Q: The target is a DUF3305 domain-containing protein from unclassified Betaproteobacteria.

Target: MPDAQINPGTAAYSLAVTMERVRFADRWGTEKWEAKNVVPDTSPPGSKEQVILDEERATQVLFPSMVLRLQPAEAEGYLLNLTSPDPRIFVLWRMDGELARPERLTVSYNEGTRWADSDEHVDSVPLPENLVPWITKFAVAHYRPEPKKEPRYASSKDKGVASRRQG

Starting binder: QRRRRFAEEAAENLMEFFLNRMRRDAKKHGEYMRYYAQRNGHGKGRDPDEARREFVKDLRKMFARFLRLLLMVMDDDAQ

Computed backbone of the complex, before any changes:
């Protein structure tokens, strides 16, 4: 297999994802998986997932070598995320037997919203701050501003917004 | 000279992006407050003052993040 963790057409960054299973103390044996944390990956290449916490009510599994790829078409989504009150990184995961395995990562608000709308398991966690300069540089390099919008009717509305004062 | 012009264009595009986002968010907030008050306003609705406080808190965070990105864009192209 060629170097799959490197995408020559897009920027990529290796991250590690912690998934957590919480077992509730109820009669139904309720369990819930969720993404708990995302950090830069420090594991050797080829490392496998590891159980890093195994207690009665909580299990945590670390998944190394998760690649975040930036794509030019998502530049607006990156800017929406970076300028939000709480920038996030979105984790799409699926059940793999008894294990919740992260499958995809995105830092695009647009892409993350599309995943959430598609009935996938999607969680978000705080965006690691060290990624901000990298994402910003990529997003501004590829962001295409929308053309200025014209009023739909010349006299239909006078809302006083700046983009409508061009006349 | 060329780097400075690119930084100015990137900063201008980022400013236009953020202004359009702020305009949209402020408009949606006003619409939600009005609509929400009508649906709950007969004595048992949401607290409009709490919603306004949360919106202002979010705005402050968004401005802070925007300014940091703007400075980063302006300084990074000089380097």
């Amino acid at each position: 297999m060629p170097d799959a963790q490197i995408n020559p057409g897009t920027a990529a960054y290796s991250l590690a994802v912690t998934m957590e299973r919480v077992r509730f103390a109820d009669r139904w044996g309720t369990e819930k998986w969720e993404a708990k944390n995302v950090v830069p990956d420090t594991s050797p290449p080829g490392s496998k997932e590891q159980v890093i916490l195994d207690e009665e009510r909580a299990t945590q599994v670390l998944f190394p070598s998760m690649v975040l790829r930036l794509q030019p078409a998502e530049a607006e989504g990156y800017l929406l995320n970076l300028t939000s009150p709480d920038p996030r990184i979105f984790v799409l995961w699926r059940m793999d037997g008894e294990l919740a395995r992260p499958e995809r990562l995105t830092v695009s608000y647009n892409e993350g919203t599309r995943w959430a709308d598609s009935d996938e398991h999607v969680d978000s966690v705080p965006l690691p701050e060290n990624l901000v300069p990298w994402i910003t540089k990529f997003a501004v390099a590829h962001y295409r501003p929308e053309p200025k919008k014209e009023p739909r009717y010349a006299s239909s509305k006078d809302k006083g917004v700046a983009s409508r004062r061009q006349g | 000279q060329r780097r400075r012009r690119f930084a100015e264009e990137a900063a201008e595009n980022l400013m236009e992006f953020f202004l359009n986002r702020m305009r949209r968010d402020a408009k949606k907030h006003g619409e939600y407050m009005r609509y929400y008050a009508q649906r709950n306003g007969h004595g048992k609705g949401r607290d409009p003052d709490e919603a306004r406080r949360e919106f202002v808190k979010d705005l402050r965070k968004m401005f802070a993040r925007f300014l940091r990105l703007l400075l980063m864009v302006m300084d990074d192209d000089a380097q």

A: All structures and binding changes here are computed, not measured.

Q: The first trial gives the binder isoleucine in place of Asn13, tyrosine in place of Arg23, histidine in place of Met62 and leucine in place of Met72. On the target, Asn13 touches Tyr143 and Pro145, Met62 touches Ser84 and Pro85, and Met72 spans Val132, Pro133 and Thr136. What happens?

A: Computed binding goes down sharply, so the start remains the parent. His62 loses both partners and Leu72 misses target Thr136, perhaps lacking methionine's flexible reach.

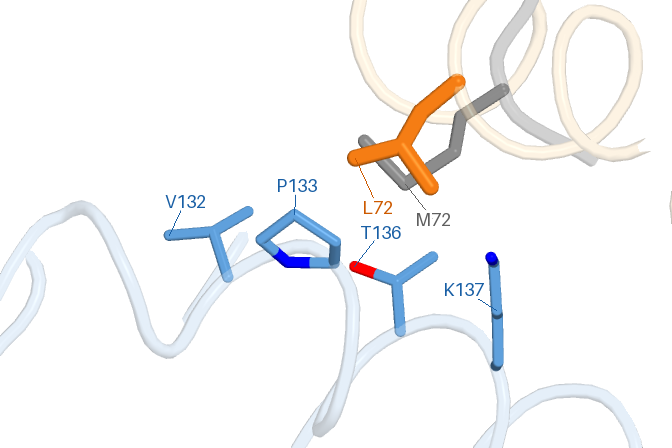
Leucine (orange) in place of Met72 (gray), near target Val132, Pro133 and Thr136 (blue). Only one of the repeated predictions is pictured each time, with dashes for its possible hydrogen bonds; the text follows the consensus of the predictions, so the two can differ.

Q: What about tryptophan in place of Arg23, glutamate in place of Asp58, histidine in place of Arg65 and valine in place of Phe66? Asp58 touches target Pro85; Arg65 hydrogen-bonds to that loop's backbone and pairs with target Glu129.

A: The modelled interface deteriorates greatly. Those contacts vanish and the binder shifts; histidine probably cannot match arginine's length and charge.

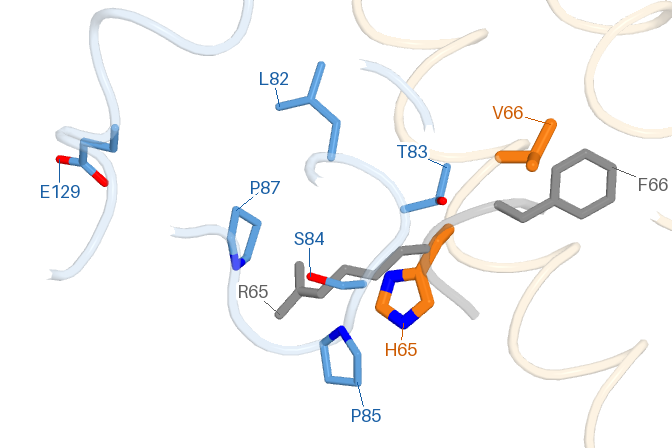
Histidine and valine in place of Arg65 and Phe66, near target Thr83 and Glu129.

Q: And glutamine in place of Glu16, proline in place of Lys27, isoleucine in place of Arg68 and valine in place of Leu69? Arg68 pairs with target Glu129; Leu69 touches target Leu82 and Thr136.

A: This is a much poorer predicted binder. The salt bridge goes, Val69 misses Leu82, and proline may disrupt the first helix.

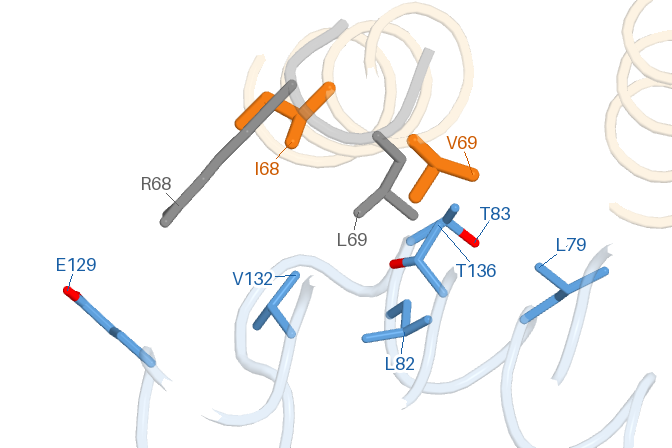
Isoleucine and valine in place of Arg68 and Leu69, near target Leu82 and Glu129.

Q: Histidine in place of Asn13, threonine in place of Asp58, tyrosine in place of Phe66 and alanine in place of Asp76? The latter two graze target Thr83 and Lys137, respectively.

A: These mutations are predicted to impair binding. Thr58 keeps target Pro85, but His13 loses Pro145 and only brushes Tyr143, possibly loosening that edge.

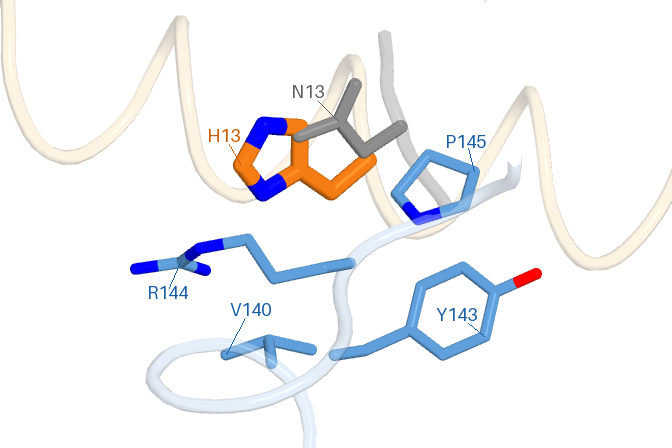
Histidine in place of Asn13, near target Tyr143 and Pro145.

Q: How about leucine in place of each of Phe18, Lys61 and Arg65, with glutamine in place of Met72? Phe18 rests against target Thr83, and Lys61 against target Pro85.

A: It comes out far behind in the prediction. Leu18 loses contact, and Leu65 cannot make arginine's polar bonds, which may outweigh Gln72's new hydrogen bond to target Pro133.

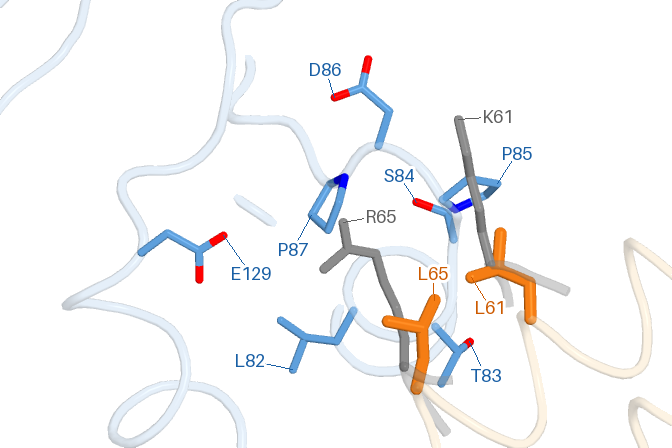
Leucines in place of Lys61 and Arg65, near target Pro85 and Glu129.

Q: Valine in place of Glu16, tryptophan in place of Phe17, glutamate in place of Lys61 and methionine in place of Leu69? Phe17 nestles against target Leu79, Leu80 and Tyr143.

A: Computed binding drops steeply, although Trp17 adds a hydrogen bond to target Glu76 and Met69 spreads its contacts. The binder's Arg68 loses its salt bridge, but the contacts hardly explain so large a fall.

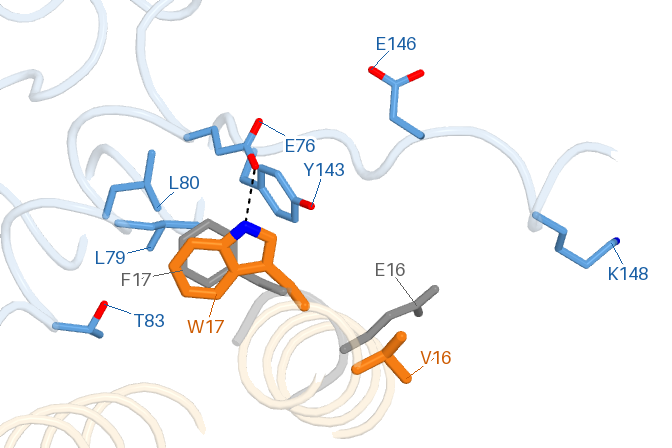
Valine and tryptophan in place of Glu16 and Phe17, near target Glu76 and Tyr143.

Q: What of valine in place of both Leu14 and Phe17, glutamate in place of Lys27 and threonine in place of Met62? Leu14 touches target Leu79.

A: The modelled interface deteriorates badly. Val14 only skims Leu79 and Val17 keeps just target Leu80, suggesting valine is too short for this hydrophobic patch.

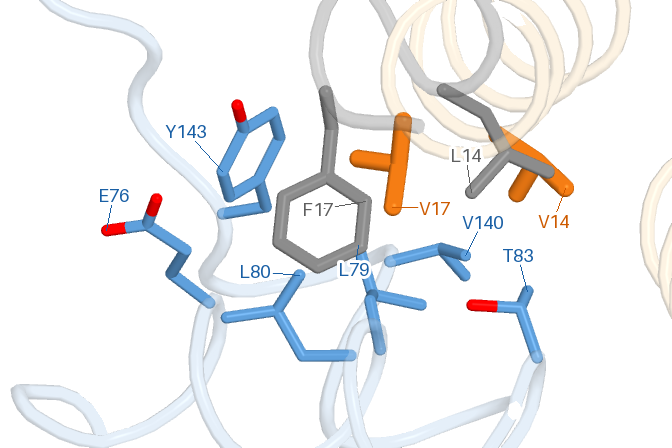
Valines in place of Leu14 and Phe17, near target Leu79 and Leu80.

Q: Tyrosine in place of Phe17, phenylalanine in place of Arg21, glutamate in place of Lys27 and valine in place of Met62? Arg21 hydrogen-bonds to target Thr83 and the Leu80 backbone.

A: They are predicted to impair binding severely. The binder cannot be placed reliably, so the cause is unclear.

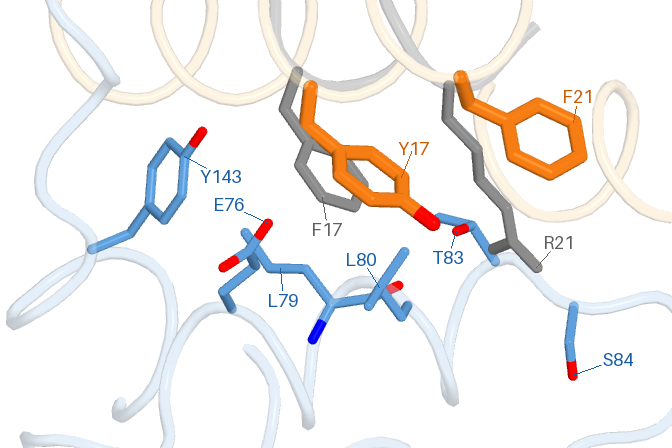
Tyrosine and phenylalanine in place of Phe17 and Arg21, overlaid on the parent's pose near target Leu80.

Q: And tyrosine in place of Ala10, leucine in place of Asp25, glutamate in place of Tyr32 and arginine in place of Met62? Only Met62 has steady target contacts.

A: Computed binding goes up, and this becomes the parent. Tyr10 reaches target Val140 and Ala141, while Arg62 keeps Ser84 and Pro85. The added hydrophobic contact may offset the binder's lost Arg21 hydrogen bonds, though no mutation is tested alone.

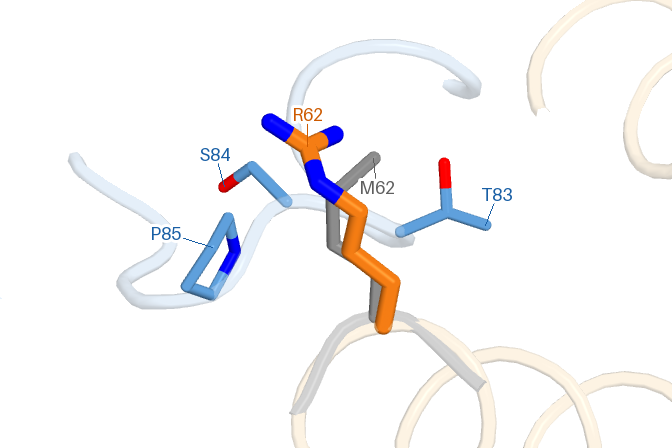
Arginine in place of Met62, near target Ser84 and Pro85.

Q: Histidine in place of Tyr10, tyrosine in place of Phe18, asparagine in place of Asp58 and methionine in place of Gln79, which grazes target Lys137?

A: Predicted binding is about unchanged, so the parent stays. His10 and Asn58 preserve their contacts; Met79 settles against Lys137, perhaps balancing Tyr18's loss of target Thr83.

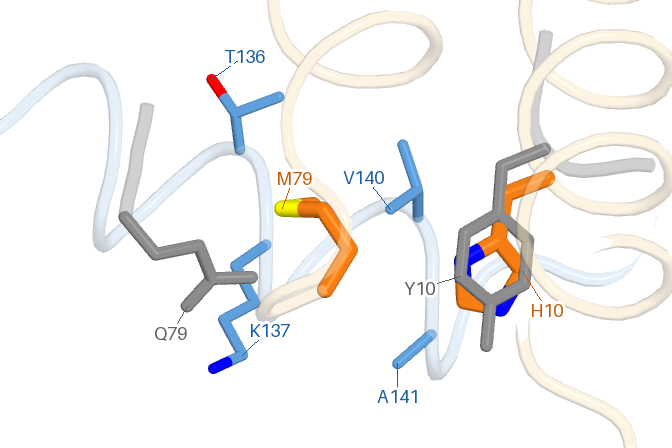
Histidine and methionine in place of Tyr10 and Gln79, near target Lys137 and Val140.

Q: Threonine in place of Leu14, phenylalanine in place of Arg21, leucine in place of Asp58 and tyrosine in place of Arg62? Together the originals cover target Leu79, Leu80, Ser84 and Pro85.

A: That is a far poorer predicted binder, with no dependable placement. Lost hydrophobic cover over Leu79 is one possible cause.

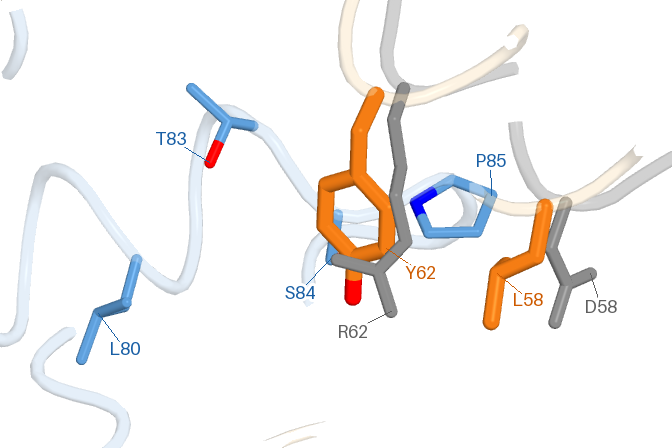
Leucine and tyrosine in place of Asp58 and Arg62, near target Pro85.

Q: Alanine in place of both Phe17 and Arg68, asparagine in place of Arg62 and phenylalanine in place of Leu69? Their target partners include Tyr143, Glu129, Pro85 and Leu82.

A: Computed binding falls a long way. The arrangement is uncertain, but the alanines presumably sacrifice aromatic packing and a salt bridge.

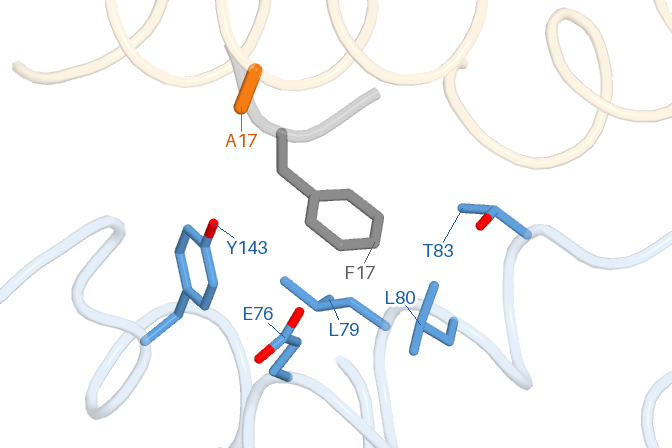
Alanine in place of Phe17, overlaid on the parent's pose near target Leu79 and Tyr143.

Q: What about aspartate in place of Tyr10, tyrosine in place of Arg68, isoleucine in place of Met72 and glutamate in place of Gln79? Arg68 and Met72 both touch target Val132 here.

A: It comes out roughly level in the prediction, and the parent stays. Asp10 keeps target Val140. Tyr68 loses the salt bridge, but Ile72's contacts with target Pro133, Thr136 and Lys137 may compensate.

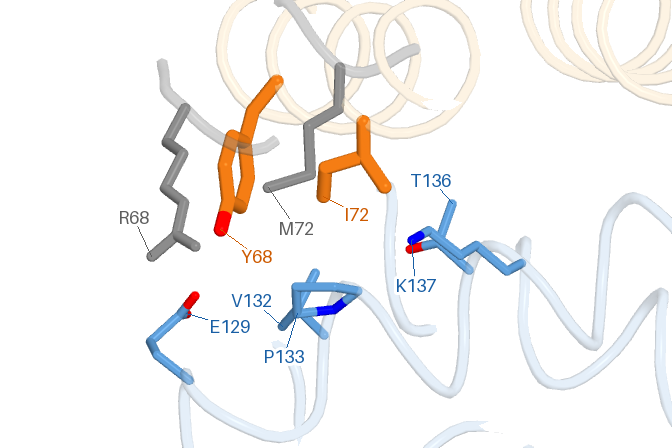
Tyrosine and isoleucine in place of Arg68 and Met72, near target Val132 and Thr136.

Q: Glutamine in place of Glu16, methionine in place of Phe17, tyrosine in place of Arg21 and glutamate in place of Arg62? Phe17 and Arg21 share target Leu80.

A: The modelled interface deteriorates greatly. No trustworthy pose emerges, so disturbed packing around Leu80 is only a guess.

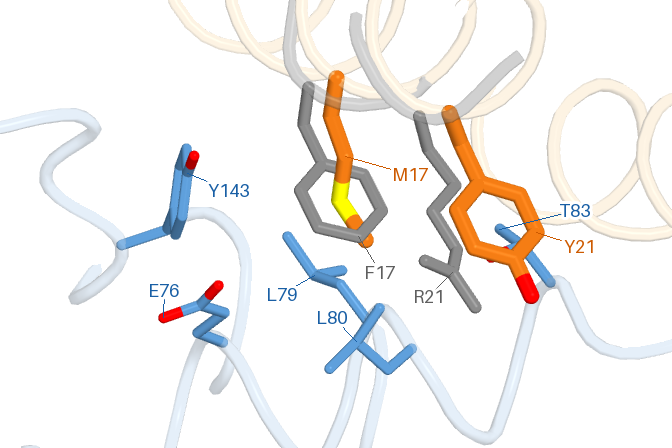
Methionine and tyrosine in place of Phe17 and Arg21, overlaid on the parent's pose near target Leu80.

Q: Lysine in place of Arg3, glutamine in place of Arg21, glutamate in place of Leu67 and glycine in place of Leu69? Only Arg21 and Leu69 steadily touch the target.

A: This lands far behind in the prediction, without a reliable pose. Glycine removes the side chain facing target Leu82 and may destabilize the second helix.

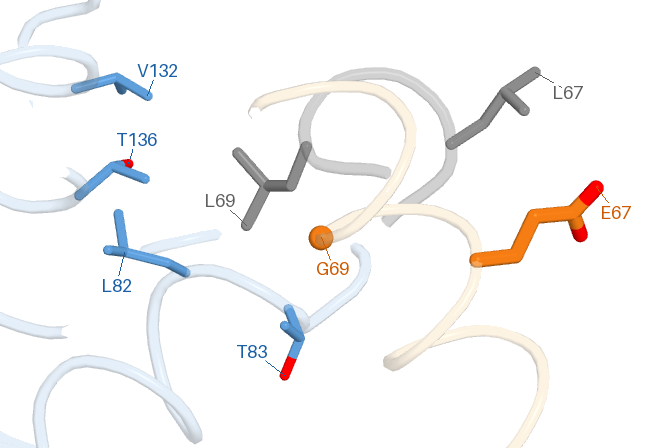
Glutamate and glycine in place of Leu67 and Leu69, near target Leu82 and Thr136.

Q: Arginine in place of Phe6, tyrosine in place of Arg24, isoleucine in place of Tyr36 and asparagine in place of Arg65? Only Arg65 holds the target, at Thr83, Pro87 and Glu129.

A: These are predicted to improve binding, and all are kept. Asn65 loses the salt bridge but retains Thr83 and hydrogen-bonds to the backbone of target Ser84. Its short amide may suit this loop, though the other mutations could act indirectly.

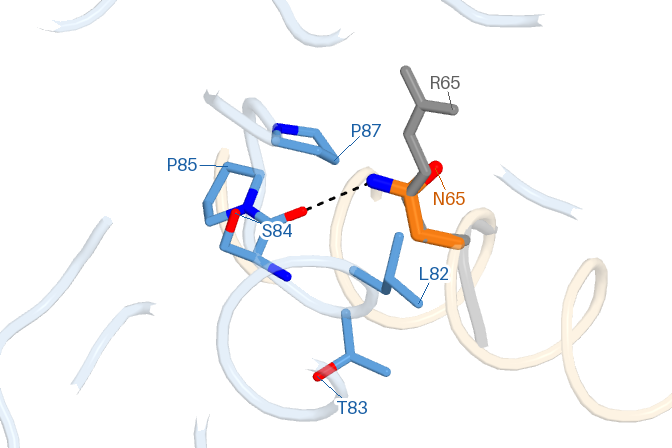
Asparagine in place of Arg65, near target Thr83 and Ser84, with the parent overlaid on the new pose.

Q: Which design is best overall?

A: That one, a better predicted binder than the start: QRRRRRAEEYAENLMEFFLNRMRYLAKKHGEEMRYIAQRNGHGKGRDPDEARREFVKDLRKRFANFLRLLLMVMDDDAQ

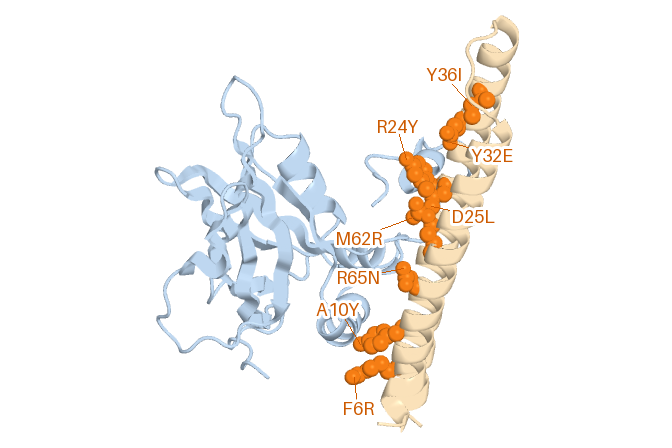
The final complex, with target pale blue, binder pale orange and side chains changed from the start as orange spheres.

Q: What does this target want?

A: The predictions favor hydrophobic cover on its helices: binder Leu14 and Phe17 around target Leu79, Leu69 against target Leu82 and Thr136, methionine or isoleucine at 72, and possibly Tyr10 beside Val73 on target Val140. For the target's Ser84–Pro85 loop, they favor a long side chain at binder position 62 and a hydrogen-bond donor at 65. Binder Arg21 seems worth keeping, while either salt bridge to target Glu129 appears dispensable.

They disfavor designs that replace Phe17 or Leu69, shrink Leu14, put histidine or leucine at 65, or add proline or glycine within the helices. Because the mutations come in groups, each preference is an inference.